Interviewer: The target is a response regulator from Nitrososphaerota, possibly just one domain of it: MINSRILLVDDDIQFLEATEYMLRYENYDVITAKNGEEAIKKYKESKPDIVLMDLKMPVMNGYEAFFKIKKENPDAKIVFTSAYTINNEEFEKAKKTGLFGLLTKPFDLNELNSIIESKN

The starting design is a 76-residue minibinder: SREELRARLYIAKQLFMMFIAKKERTEEKLEEAEENGDDEEKIEKYKRLIATYQVYITQALEIIKENLAKLDALDQ

The predicted pose of the binder on its target:
């Protein structure tokens, strides 16, 4: 009964806590990070099956973290999460680099499970 | 199984109550932030968090309803 390992990345500590509770309810193994630098470190340490990555974060934003992780781990499955409209060249570059998916906040467990269970 | 459904129902009820409490507390913080004239970024953060809690409250309620229906089906 071991489900996928998820690295959940967001600078909002309360969002991390709330979302972790919901993911753990679905029996996911959850690791959290509060910025892009921490996400890179924890990715290396835990090799999660999927990363849920917020785009707008201090220290290192989600685009920076995405490209750094993908450079070292081309098969990494990274899903962006965002409360904002995405309208820039970095998003297009991320898609060309193999972005796994996108979730608009707020999202529910059904949307999340659909993406996690998707192969492509 | 009946035991598994009851355990999951209990947890879903706990999540439901917890998120209601978190939403209410965050609504209080939002009201205080607006009255104090706090910066727009902080206010928007609270609004997004309230929206997140509401989505999870709704999801927990759906899960509760689904588990109750499954338990009723087992009793027939």
């Amino acid at each position: 009964m071991i489900n996928s390992r998820i690295l959940l990345v967001d600078d909002d500590i309360q969002f991390l806590e709330a979302t972790e509770y919901m993911l753990r309810y679905e029996n996911y193994d959850v690791i959290t990070a509060k910025n892009g630098e921490e996400a890179i470190k924890k990715y290396k340490e835990s090799k999660p099956d999927i990363v849920l990555m917020d785009l707008k974060m201090p220290v290192m934003n989600g685009y920076e973290a995405f490209f750094k992780i993908k450079k070292e781990n081309p098969d990494a499955k990274i899903v962006f999460t965002s409360a904002y409209t995405i309208n820039n060249e970095e998003f297009e570059k991320a898609k060309k680099t193999g972005l796994f998916g996108l979730l608009t906040k707020p999202f529910d467990l059904n949307e999340l499970n659909s993406i996690i269970e998707s192969k492509n | 199984s009946r035991e598994e459904l009851r355990a999951r129902l209990y947890i879903a009820k706990q999540l439901f109550m917890m998120f209601i409490a978190k939403k209410e507390r965050t609504e209080e913080k939002l009201e205080e932030a607006e009255e104090n004239g706090d910066d727009e970024e902080k206010i928007e953060k609270y609004k997004r968090l309230i929206a997140t809690y509401q989505v999870y409250i709704t999801q927990a309620l759906e899960i509760i309803k689904e588990n109750l229906a499954k338990l009723d089906a087992l009793d027939q």

How does it sit on the target?

Designer: Two binder helices lie against a mostly helical patch. From the first, Arg8, Ile11, Ala12 and Leu15 gather around the target's Tyr25, while Met18, Phe19 and Lys22 continue along the same target helix. The second runs from Lys45 to Ile63, with Tyr56 over the target's Ala18, Thr19 and Met22, and other side chains reaching nearby loops. Every structure and binding outcome here is computed, and nothing has been measured.

Interviewer: Mutations are numbered on the binder. What does Met18Asn do?

Designer: It is predicted to be severely damaging. Methionine rests against the target's Tyr21, whereas asparagine hardly reaches it. A short, polar amide is probably a poor cover for an aromatic ring.

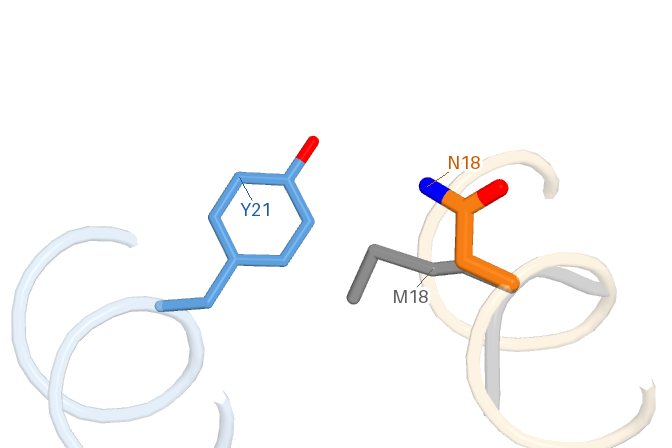
Met18Asn beside the target's Tyr21, with the old side chain gray, the new one orange and target residues blue. Throughout, dashed lines are the polar contacts of just the one model drawn; a bond that most other predictions lack is treated as absent in the text.

Interviewer: And Leu15Asn?

Designer: That variant is far inferior to the starting design by the score. Leucine contacts both Tyr21 and Tyr25 of the target. With asparagine, the binder cannot be placed reliably, which suggests that these rings need a nonpolar partner.

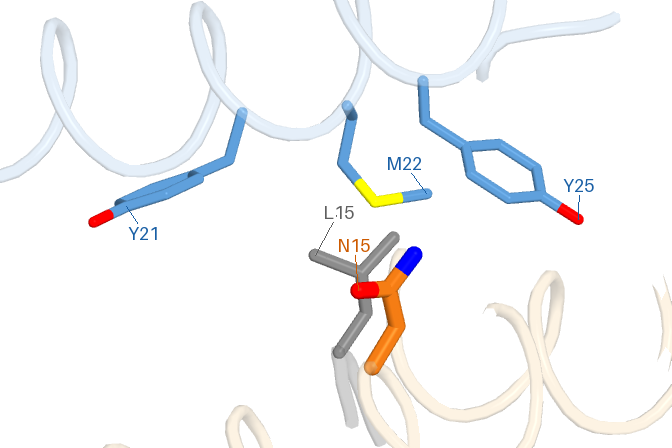
Leu15Asn with the target's Tyr21, Met22 and Tyr25.

Interviewer: On the second helix, how does Tyr56Val fare?

Designer: It underperforms badly in silico. Tyrosine covers the target's Ala18, Thr19 and Met22 and hydrogen bonds to Thr19. The valine variant has no dependable binding geometry, presumably because so small a side chain can supply neither the reach nor the bond.

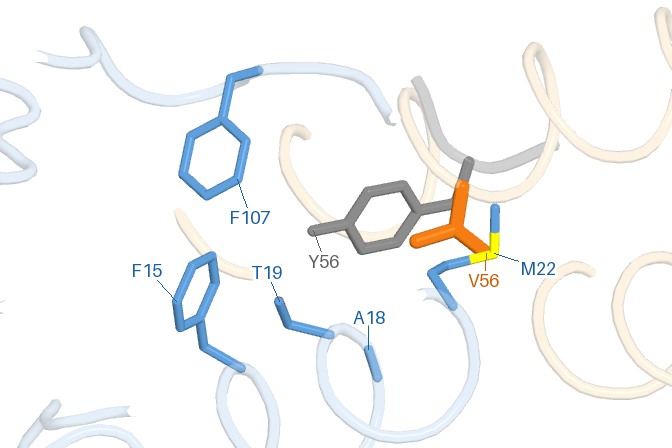
Tyr56Val laid onto the earlier pose, with the target's Ala18, Thr19 and Met22.

Interviewer: What about Ile63Ala?

Designer: It is predicted to be tolerated, with no clear gain. Alanine still touches the target's Tyr25, as isoleucine does. Elsewhere, binder Gln59 meets the target's Asp108 and binder Asn67 hydrogen bonds to Tyr25. Bulk seems dispensable here, but the starting design remains the best design so far.

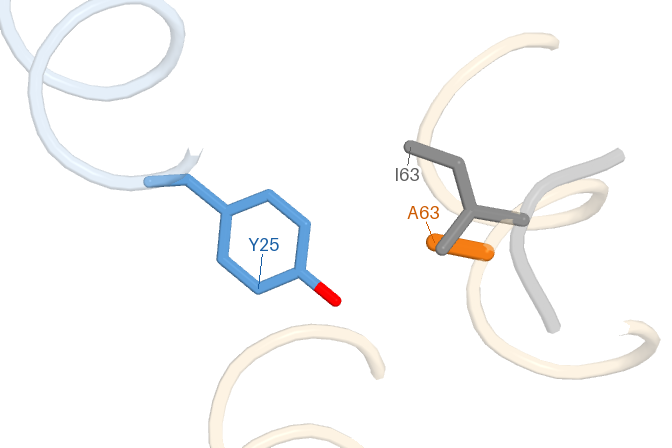
Ile63Ala next to the target's Tyr25.

Interviewer: And Ile63Pro, at the same position?

Designer: This one is inferior by the score. Contact with the target's Tyr25 survives, so the cost may lie within the binder. Proline lacks the backbone amide hydrogen that a helix uses for hydrogen bonding, and it tends to introduce a kink.

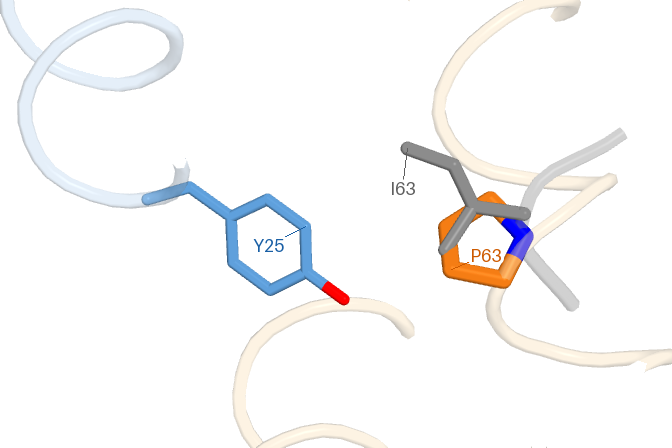
Ile63Pro next to the target's Tyr25.

Interviewer: What happens with Leu15Ser?

Designer: The prediction is heavy damage. In place of leucine's contacts with the target's Tyr21 and Tyr25, there is no trustworthy arrangement of the complex. Serine, like asparagine, is probably too small and polar to bridge the rings.

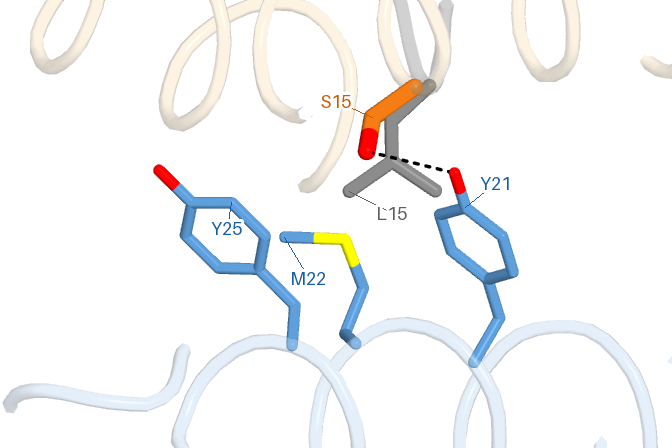
Leu15Ser with the target's Tyr21, Met22 and Tyr25.

Interviewer: How does Phe19Ile compare?

Designer: It strongly underperforms the starting design in silico. Phenylalanine lies on the target's Ala18 and Met22, while isoleucine makes no consistent contact. Binder Lys22 gains packing against the target's Glu17, but binder Arg8 loses its hydrogen bonds to Tyr25, and binder Gln59 leaves the target's Met22. Being hydrophobic is apparently insufficient without the ring's reach.

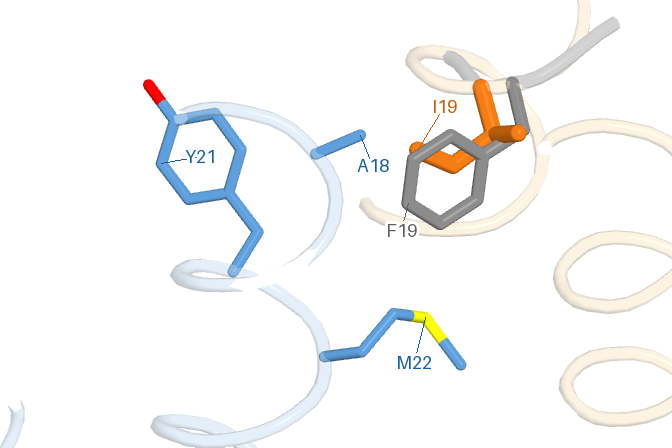
Phe19Ile with the target's Ala18, Tyr21 and Met22.

Interviewer: What does Tyr56Met give?

Designer: A variant that is greatly inferior by the score. Tyrosine's fit over the target's Ala18, Thr19 and Met22 gives way to an uncertain placement of the binder. Methionine is longer than valine, but it too lacks the flat ring and hydroxyl, and either could matter.

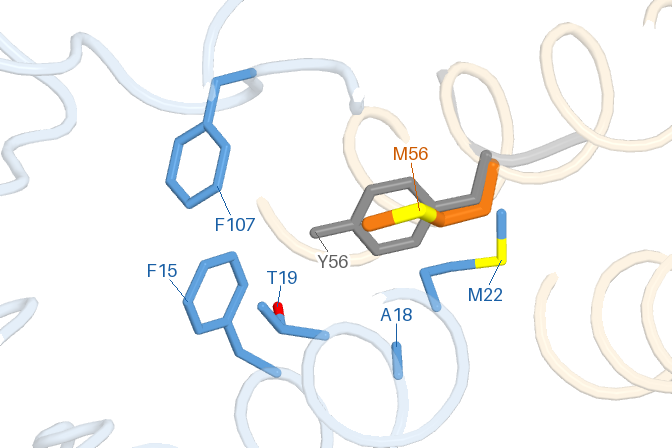
Tyr56Met with the target's Phe15, Ala18, Thr19, Met22 and Phe107.

Interviewer: And Ile63Val?

Designer: It is predicted to be damaging. Valine keeps the contact with the target's Tyr25, though binder Arg8 loses its hydrogen bond to that residue's backbone. Size alone cannot explain this, since alanine is tolerated. Perhaps valine shares isoleucine's modest helix preference while offering less surface, whereas alanine suits a helix well.

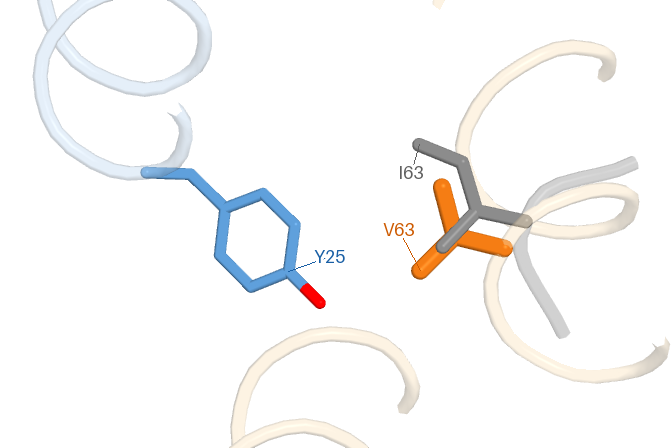
Ile63Val next to the target's Tyr25.

Interviewer: Where does Tyr53Leu land?

Designer: It underperforms in silico. Tyrosine sits against the target's Ala18, which leucine only grazes. Binder Lys22 gains a hydrogen bond to the target's Gln14, and binder Lys45 a salt bridge to Asp11, but binder Arg8 loses its hydrogen bonds to Tyr25. The new polar contacts do not seem to repay those losses.

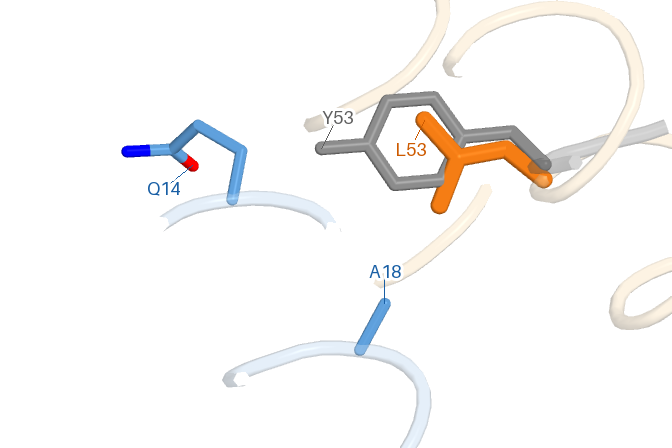
Tyr53Leu with the target's Gln14 and Ala18.

Interviewer: What is the result for Lys22Met?

Designer: The variant is inferior to the starting design by the score. Lysine forms a salt bridge with the target's Glu17. Methionine still lies against that glutamate but cannot pair with its negative charge, which probably accounts for the drop.

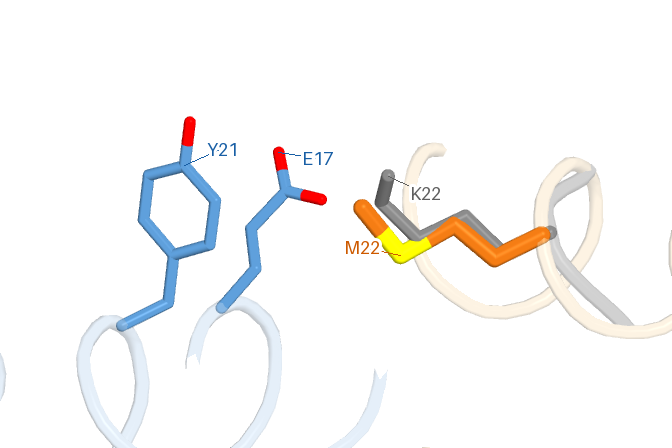
Lys22Met with the target's Glu17 and Tyr21.

Interviewer: And Ala60Leu?

Designer: It is predicted to be advantageous and becomes the best design so far. Alanine has no consistent contact with the target, while leucine reaches the target's Met22. The likely benefit is fuller hydrophobic coverage of that methionine, from a side chain that also favors helices. Leu60 is carried forward.

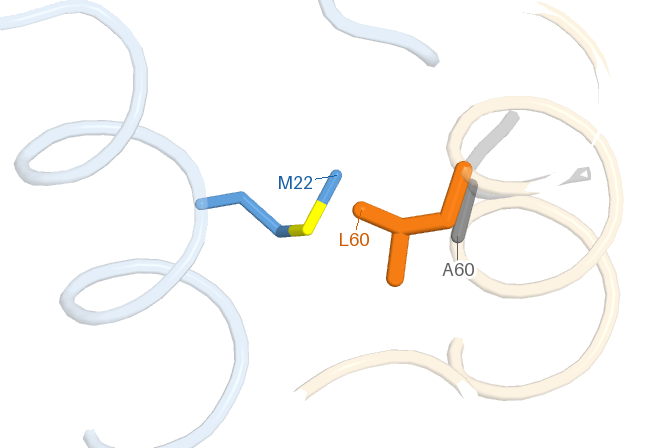
Ala60Leu beside the target's Met22.

Interviewer: With Leu60 in place, what does Glu62Arg do?

Designer: It underperforms that design by a wide margin in silico. Glutamate makes no regular target contact, and arginine merely brushes the target's Tyr25, Glu26 and Leu109. The binder shifts, with its Arg8, Ile11 and Ala12 picking up the target's Tyr21, and Arg8 losing its bonds to Tyr25 and Glu26. The new positive charge may compete for Glu26 and favor a poorer arrangement.

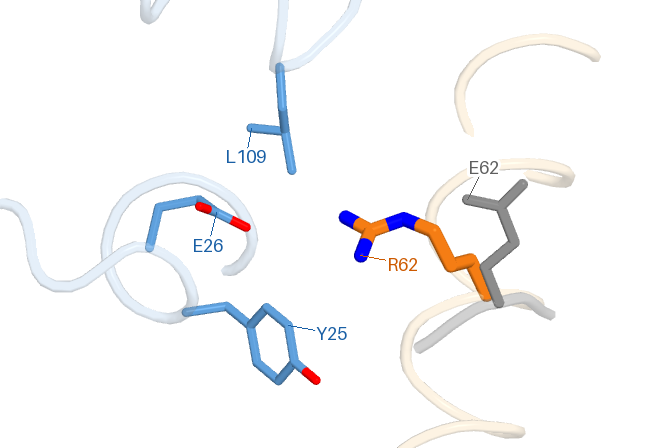
Glu62Arg, with the old binder laid onto the new pose, near the target's Tyr25, Glu26 and Leu109.

Interviewer: How about Arg8Leu?

Designer: By the score, it is far inferior. Leucine retains the packing on the target's Tyr25 and the hydrogen bond made through the binder's own backbone. It loses arginine's bond to the Tyr25 backbone and the salt bridge with the target's Glu26. This suggests that the long side chain's polar tip matters.

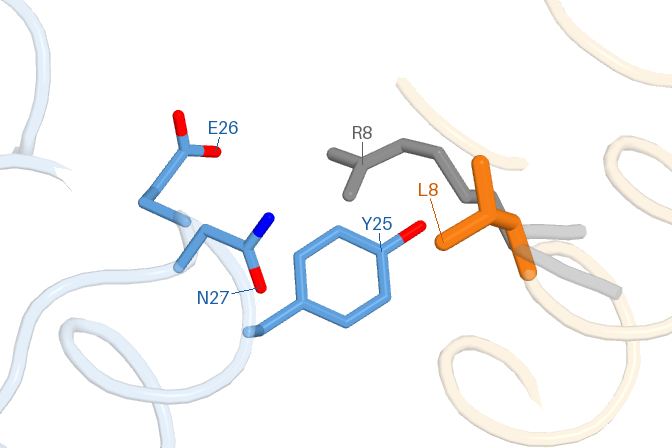
Arg8Leu with the target's Tyr25, Glu26 and Asn27.

Interviewer: What comes of Tyr56Glu?

Designer: It is predicted to be very damaging, and the modelled binder finds no convincing position. Glutamate can accept hydrogen bonds, but it would put a charge where tyrosine covers the target's largely nonpolar Ala18, Thr19 and Met22. Like valine and methionine, it probably cannot replace a ring tipped with a hydroxyl.

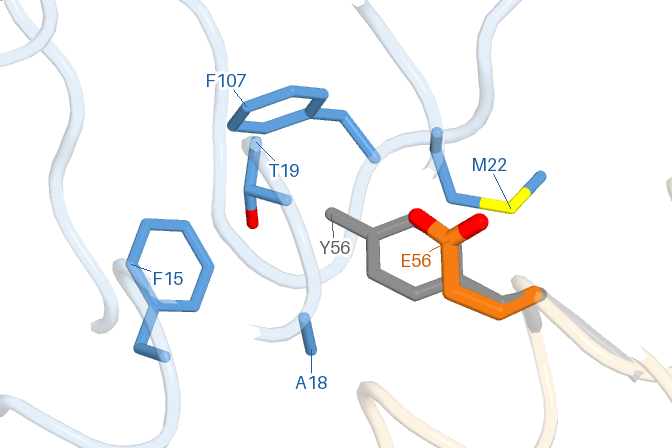
Tyr56Glu laid onto the earlier pose, with the target's Ala18, Thr19 and Met22.

Interviewer: And Ala12Trp?

Designer: In silico, it underperforms severely. Tryptophan touches the target's Tyr25, as alanine does, but binder Arg8 loses its packing there, its bond to the Tyr25 backbone and its salt bridge with Glu26. The bulky ring seems to crowd out the arginine one helical turn away.

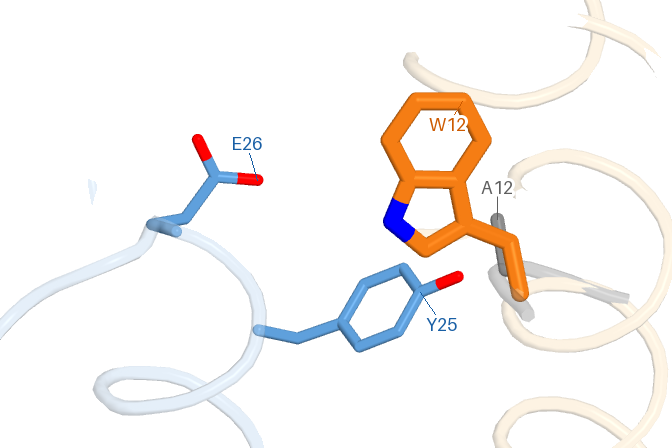
Ala12Trp with the target's Tyr25 and Glu26.

Interviewer: How does Arg8Phe do?

Designer: It is much inferior to the best design so far by the score. Arginine engages the target's Tyr25 and Glu26, whereas the phenylalanine variant yields no reliable complex. Together with leucine, this implies that a nonpolar side chain cannot stand in for arginine's hydrogen bonding.

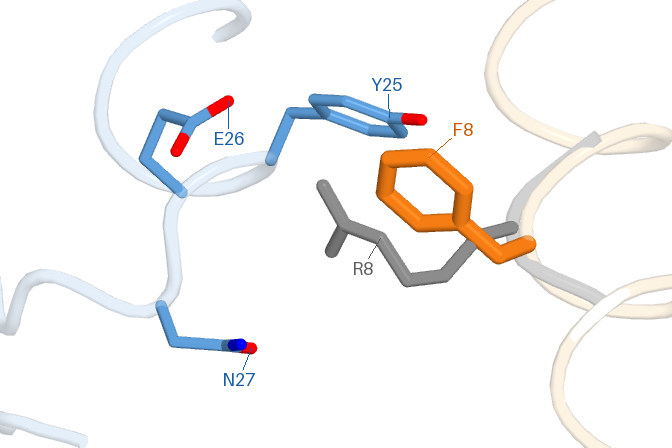
Arg8Phe laid onto the earlier pose, with the target's Tyr25, Glu26 and Asn27.

Interviewer: What about Leu15Met?

Designer: The mutation is predicted to be tolerated, finishing about level, and is not carried forward. Methionine keeps leucine's contacts with the target's Tyr21 and Tyr25 and adds the target's Met22, while binder Arg8 loses its salt bridge to Glu26. Set beside asparagine and serine, it points to a need for sizeable nonpolar side chains here.

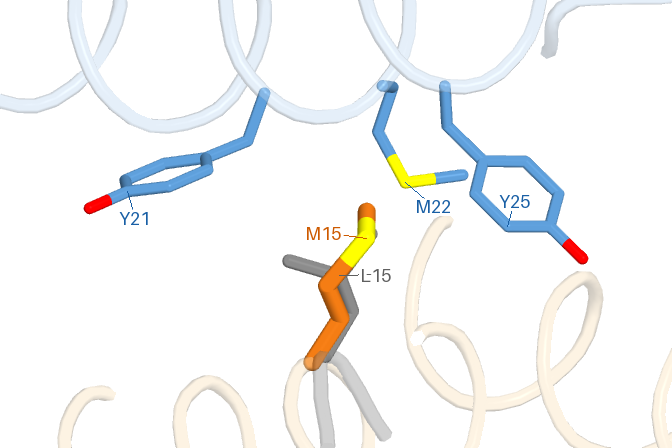
Leu15Met with the target's Tyr21, Met22 and Tyr25.

Interviewer: And Gln59His?

Designer: It outperforms the best design so far in silico and is kept. In the Leu60 design, glutamine rests on the target's Asp108. Histidine instead contacts the target's Met22 and Leu109 and hydrogen bonds to Glu26. Its ring can both pack and bond, which plausibly outweighs binder Arg8 losing its Glu26 salt bridge and binder Val55 leaving Asp108.

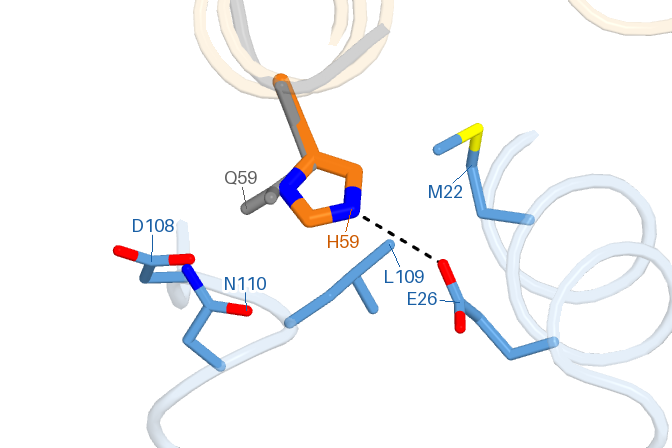
Gln59His with the target's Met22, Glu26, Asp108 and Leu109.

Interviewer: Which design is the overall best?

Designer: The one carrying Gln59His/Ala60Leu, which is far superior to the start by the score and has a confidently predicted interface: SREELRARLYIAKQLFMMFIAKKERTEEKLEEAEENGDDEEKIEKYKRLIATYQVYITHLLEIIKENLAKLDALDQ

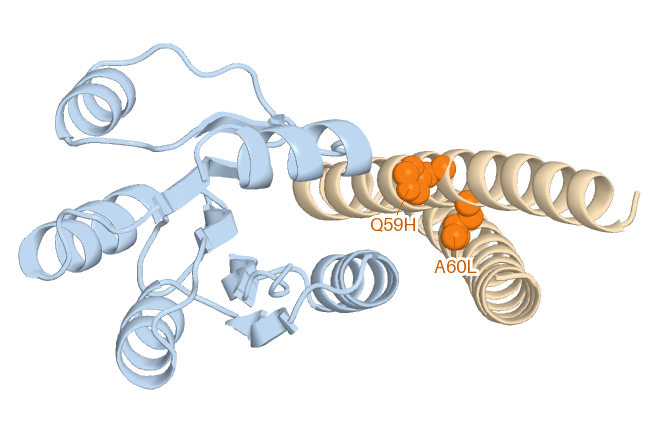
The final complex, with the target pale blue, the binder pale orange and the side chains that differ from the start as orange spheres.

Interviewer: So what does this target want from a binder?

Designer: The predictions favor close coverage of the target helix bearing Ala18, Tyr21, Met22 and Tyr25. On the binder's first helix, that means leucine or methionine at 15, methionine at 18 and phenylalanine at 19. On the second, it means tyrosines at 53 and 56, the latter bonding to the target's Thr19, with His59 and Leu60 closing around the target's Met22.

At the polar edges, they favor binder Lys22 opposite the target's Glu17 and binder Arg8 hydrogen bonding to Tyr25. That arginine's salt bridge appears expendable, since the best design lacks it and reaches the target's Glu26 through His59. Binder position 63 accepts isoleucine or alanine.

They disfavor small polar residues at binder positions 15 and 18, replacing the aromatic rings at 19, 53 or 56, and nonpolar substitutes at 8 or 22. They also argue against tryptophan's bulk at 12, arginine at 62, and proline or valine at 63.